# Minibinder variants against a Shewanella DUF2057 domain-containing protein

The target was a DUF2057 domain-containing protein from Shewanella.

Target sequence: MKTFIKSFVITAGLLLSSLASAATINLPEQLGLQAVNGERDITKPLMLPKGDHLLELRFAEMYASNADDSGQWLRSGPLYLPLSVGDEQLLTLTLPKLYSYDEARRFLKAPKATLSRDGKSDGQVILLDHAAMMAKMAAAH

Starting binder: SYEAQDREDRIRAEMYGAEIKSLEDQIEKDGGNDAALKAQLRAVQEMFRRKQARVRERLRRRAQ

Modelled complex:
């Protein structure tokens, strides 16, 4: 136990190097980060150590068809992203361009984002809604 | 592969942890007055316990 040391390093060390081995996670503006591994007290910028994580996100964007339109907010329920961090320094999540409320609604029925690692595309990742997450929790292998 | 299975097991454990914490937070906000939430928490905890037991047994067999 090291109260004083605690301030430094949770030793958790192995980590400790942890800031040196942690990756910055860059999210698009439409995806608001709500929790990491169930923890809602989130420090920015988001940095995660090597390992497997679960992000809770919410989509929010305003769509207006013209200058006289006050606009419509489109918001999702929780979206869950399993995210593995390796030796990268930067992970970036991007969404396709969504030009209208209806297009975004269709996107939210099966949302997928593009993940890049240090600037290189790593393909698409599925954003799970709560029902899909519960199904994965319950699945037998 | 063993590596993919292990990753899936770890991610599932994180999903259980997140759900349990969410239920605990909801119960706290309600002052512990919602019996349905408490029952749901117990069910998720029991499900987690059973899944972790299966993981331990699988790892034990792998080590033989």

All structures and binding outcomes here were computed by a predictive model, not measured.

1. The first change was E19R, at a helix 1 glutamate that hydrogen-bonded to target H130 and lay against target M134 and M137. Predicted affinity fell sharply, and the starting binder remained the parent sequence. The variant could not be placed reliably, but a longer, positive side chain probably could not replace glutamate as the histidine's partner.

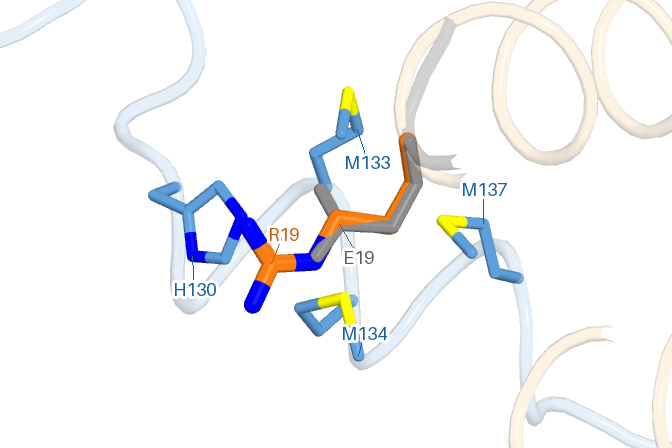
E19R laid onto the parent's pose near target H130, M134 and M137, with the old side chain gray, the new one orange and target residues blue. Throughout, dashed lines are the polar contacts of just the one model drawn; the text follows the consensus of the predictions, so the two can differ.

2. R10A/K51G/R58S removed three positive side chains. Binder R10 had formed a salt bridge with target D52, K51 had hydrogen-bonded to the target backbone at A138 and A139, and R58 had grazed target H141. The set was computed to be highly unfavorable. No dependable binding mode emerged, perhaps because both helices lost polar anchors at once.

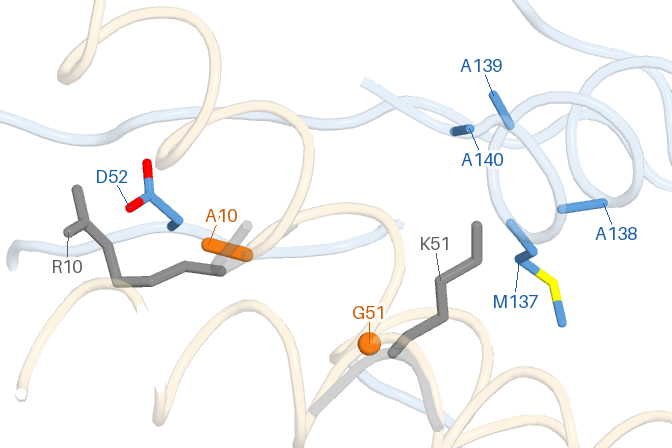
K51G and R10A overlaid on the parent's pose, with target D52, A138 and A139.

3. A18W enlarged a binder alanine that only brushed target G38 and L54. The variant was expected to be a much weaker binder. Its position on the target was uncertain; the indole ring may have needed more room than this spot offered.

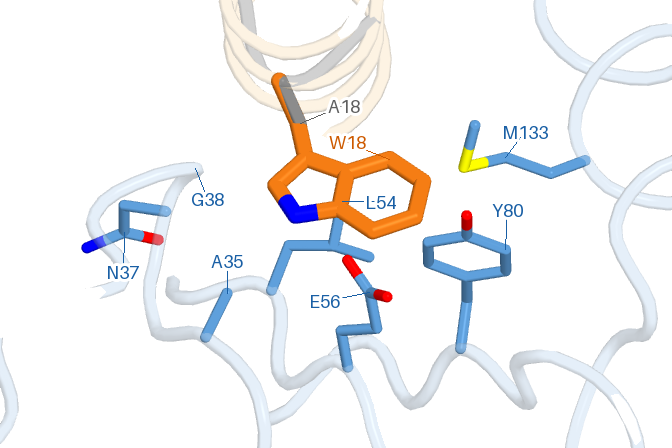
A18W overlaid on the parent's pose, among target G38, L54, Y80 and M133.

4. In E8G/M15E/E19W, binder E8 had no steady partner, M15 sat among target L54, M133, K136 and M137, and E19 bonded to target H130. The combination was predicted to be severely damaging and gave no trustworthy complex. Burying a charge in the largely nonpolar site around position 15 was a plausible cause, though the other changes could have contributed.

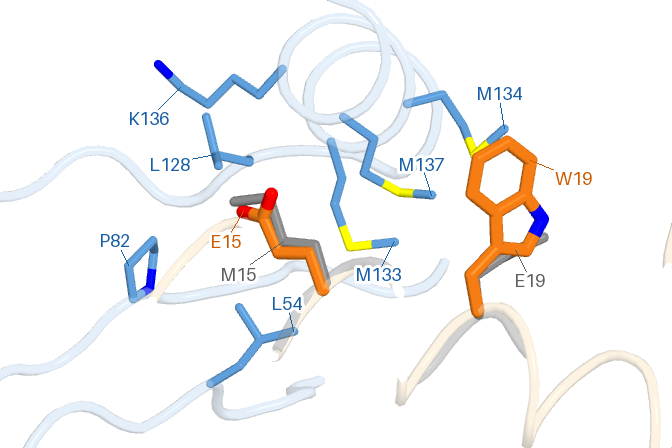
E19W and M15E overlaid on the parent's pose, with target L54, M133, M134 and M137.

5. E14N replaced a binder glutamate that made only glancing contact with target N37, D52 and L54. Predicted affinity rose greatly, and the variant became the parent sequence. N14 hydrogen-bonded to the backbone of target D52. Removing a negative charge beside that aspartate probably also relieved repulsion.

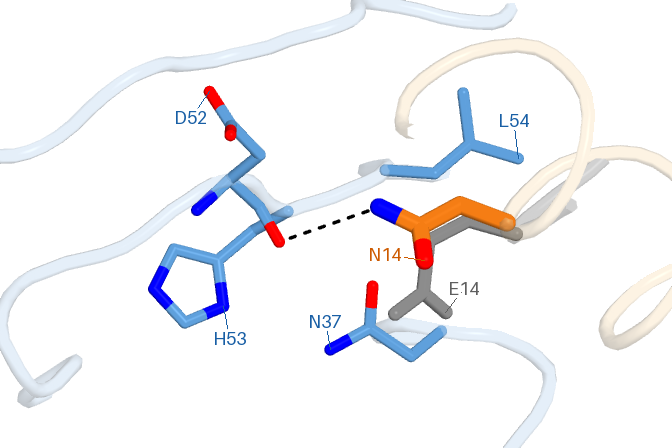
E14N beside target N37, D52, H53 and L54.

6. R12N/M15W/Y16L altered three binder residues that all rested on target M137. Y16 also hydrogen-bonded to that methionine's backbone, and R12 to the backbone of target H141. This step was expected to hurt badly. Without a reliable model of the complex the cause stayed open, but reshaping so much of the surface around one methionine may have spoiled the fit.

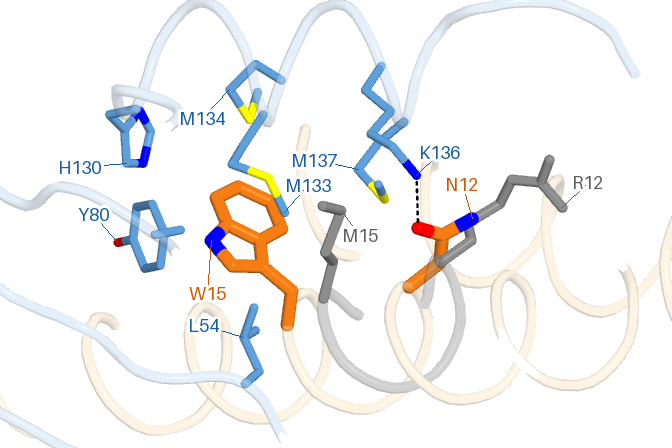
M15W and R12N with target L54, M133, K136 and M137.

7. K51F put an aromatic ring in place of the helix 2 lysine that bonded to the target backbone at A138 and A139. The change was computed to be strongly unfavorable. F51 found no lasting contact, although binder R12 gained hydrogen bonds to the backbone of target K136 and A139. In this parent sequence, the ring apparently offered nothing to replace lysine's hold on the end of the target helix.

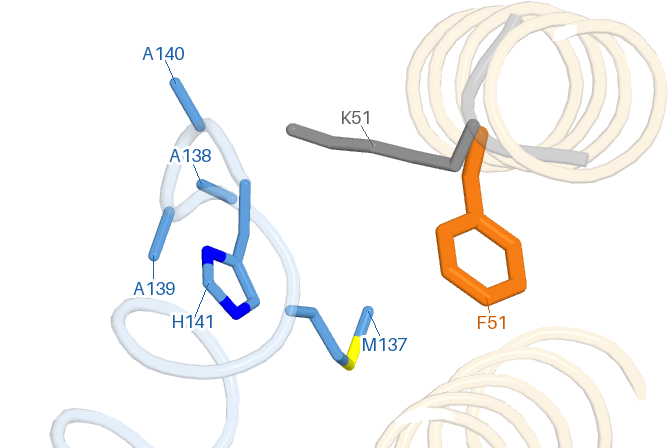
K51F near target A138, A139 and A140.

8. K51W exchanged the same backbone-binding lysine for a larger ring. Predicted affinity dropped steeply. W51 did not settle against the target, while binder R12 picked up a bond to the backbone of target A139. The likely cost was again the loss of lysine's hydrogen bonds with no packing in return.

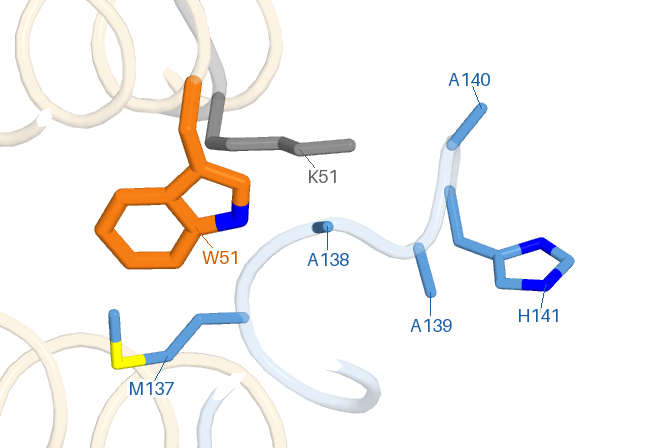
K51W alongside target residues M137 to H141.

9. N14L made binder position 14 nonpolar, where asparagine had bonded to the backbone of target D52. The variant was expected to be a stronger binder and became the parent sequence. L14 nestled against target N37, D52 and H53. Since both asparagine and leucine outranked glutamate, this site seemed to favor an uncharged residue, with close packing worth more than the hydrogen bond.

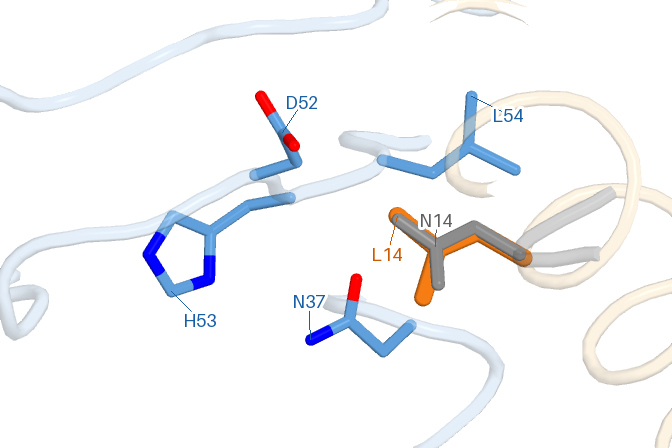
N14L with target N37, D52, H53 and L54.

10. R12I replaced a binder arginine that leaned on target M137. It was predicted to be tolerated, with no clear gain, and was not kept at this step. I12 lay against target K136, binder E8 formed a salt bridge with that lysine, and E19 added packing against target H130. Binder K51 lost its bond to target A139, which may have offset these gains.

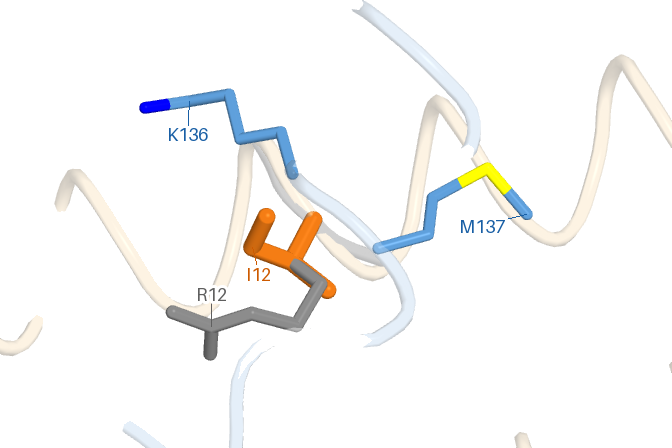
R12I near target K136 and M137, with the old binder laid onto the new pose.

11. The next step was R12I/D25R/K51F. Binder R12 had rested on target M137, D25 had scarcely reached target R40, and K51 had bonded to the target backbone at A138 and A139. The combination was predicted to be advantageous, and all three changes entered the parent sequence. I12 met target K136 and A140, and F51 also packed against A140. R25 bonded to the backbone of target G38 and lay along target R40 despite their like charges. Binder E8, L14 and E19 added contacts with target K136, L54 and H130, respectively. Alone, R12I had been neutral and K51F very costly in an earlier parent, so the ring's value probably depended on its neighbors. D25R was never tried alone, and no single change could be credited.

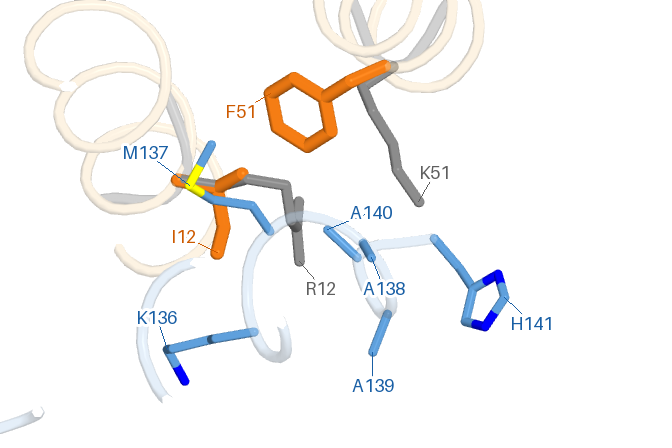
R12I and K51F with target K136, M137, A138 and A140.

12. M15Y/A18E/F51L changed the binder methionine among target L54, M133, K136 and M137, the alanine near target G38, and the ring on target A140. Predicted affinity fell far below that of the parent sequence. No credible placement was found. Crowding at binder position 18 would agree with step 3, but could not be separated from the other changes.

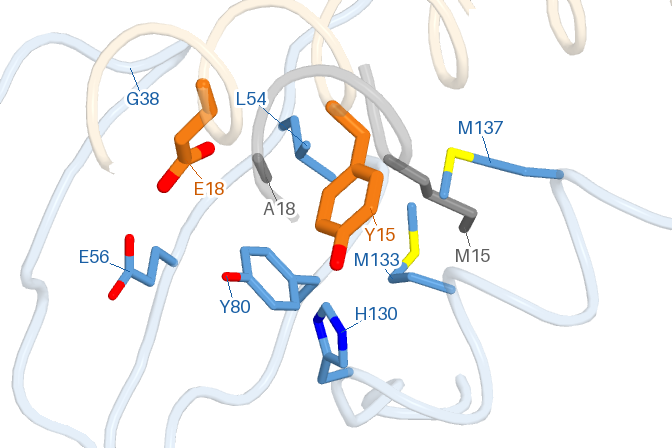
M15Y and A18E with target G38, L54, E56, Y80 and M133.

13. R49E reversed the charge of a helix 2 residue with no persistent target contact. The change was computed to be neutral and was not carried forward. E49 also stayed clear of the target, which likely explained the indifference.

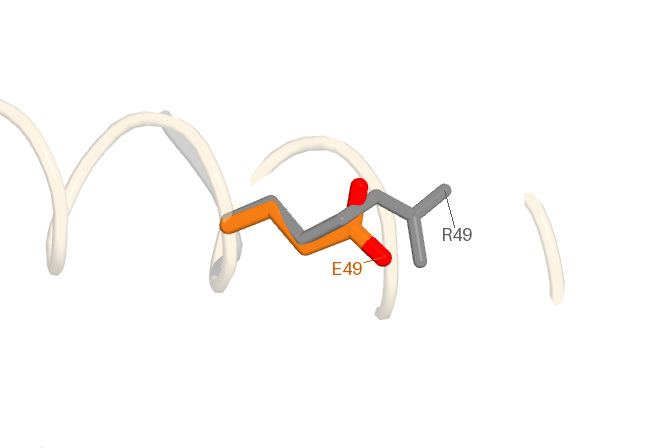
R49E, with no target residue close enough to draw.

14. M15I/Y16F/E19M varied three binder residues gathered around target M137, of which Y16 bonded to its backbone and E19 to target H130. The variant was expected to be a weaker binder. I15 kept methionine's partners, F16 stayed on target M137, and M19 touched target M133 and M137, but both hydrogen bonds disappeared. Binder M47 gained packing while I12 and K21 each lost some. The result suggested that nonpolar contact did not make up for those bonds, although isoleucine's shape may also have mattered.

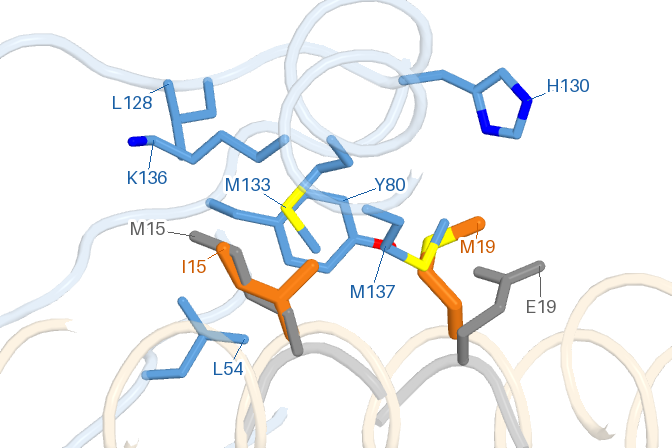
M15I and E19M among target L54, H130, M133 and M137.

15. In I12T/Q26R/M47Q, binder I12 had contacted target K136 and A140, M47 had touched target A138, and Q26 had no regular partner. Predicted affinity was about level, and the parent sequence stayed. T12 retained only the contact with target A140, and neither R26 nor Q47 engaged the target. The lost packing was probably of minor importance.

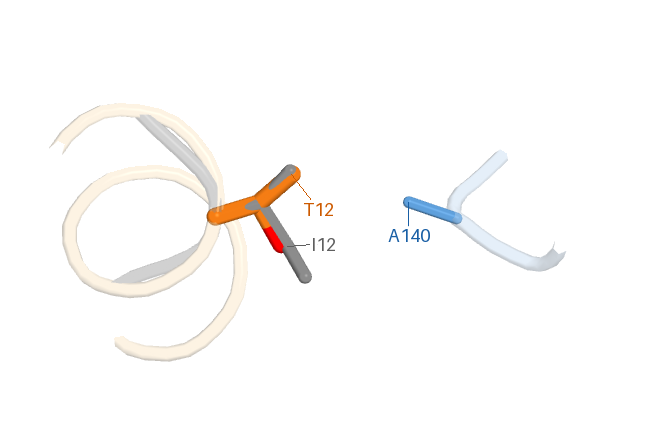
I12T beside target A140, with the old binder laid onto the new pose.

16. R58Q shortened a helix 2 side chain that hydrogen-bonded to the backbone of target H141. It was predicted to be tolerated without benefit and was not adopted. Q58 lost that contact, but binder M47, R50 and F51 now met the histidine, possibly compensating.

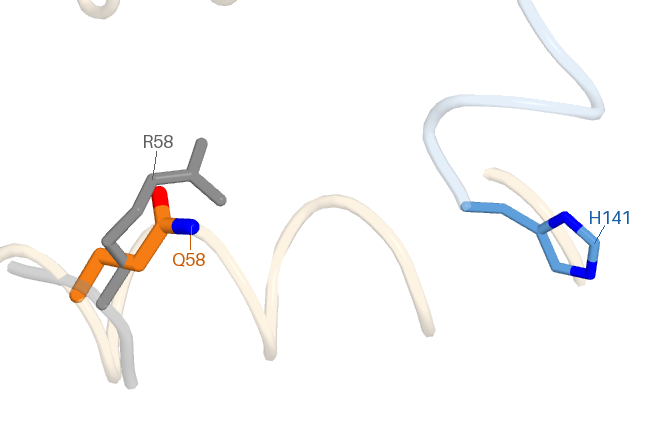
R58Q near target H141.

17. I11M/M15Y/K21E altered three helix 1 residues. I11 had rested on target P82, M15 had filled the site by target L54 and M133, and K21 had formed a salt bridge with target E39 and a bond to the backbone of target N37. The set was computed to be unfavorable. M11 and Y15 added contacts with target D52 and L128, respectively, but E21 kept only a contact with target G38. Binder E8 lost its salt bridge, and M47 left target A138. Placing an acid near target E39 was a plausible cause, though the bulkier tyrosine may also have shifted the interface.

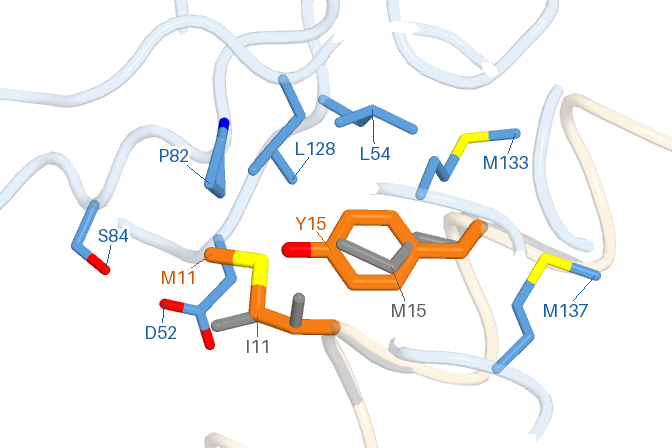
M15Y and I11M with target D52, L54, P82 and L128, the old binder laid onto the new pose.

The best design came from step 11 and differed from the start by R12I/E14L/D25R/K51F. It was expected to be a far stronger binder than the start, and its interface was predicted with confidence.

Final sequence: SYEAQDREDRIIALMYGAEIKSLERQIEKDGGNDAALKAQLRAVQEMFRRFQARVRERLRRRAQ

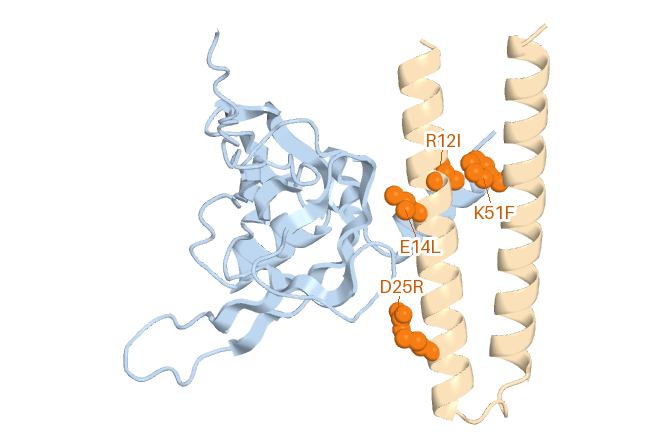
The final complex, with the target pale blue, the binder pale orange and side chains that differ from the start as orange spheres.

The predictions favored a binder whose first helix covered target L54 and the methionine-rich helix around M133 and M137. The clearest preference was for an uncharged residue at binder position 14, beside target D52, with leucine the best tried. The favored center combined a flexible, nonpolar M15, a small A18, and hydrogen bonds from Y16 to the target backbone and from E19 to target H130, although positions 15 and 16 were only varied alongside others. Around it, binder E8, R10 and K21 paired with the opposite charges of target K136, D52 and E39.

Binder I12, R25 and F51 were favored as a set; without the other two, position 51 did much better as lysine than as an aromatic residue. Positions 12, 26, 47, 49 and 58 showed room for variation. The predictions argued against an acid at 14, a bulky residue at 18 and arginine at 19. Less directly, they argued against charge or large rings at 15, an acid at 21, and giving up the hydrogen bonds at 16 and 19.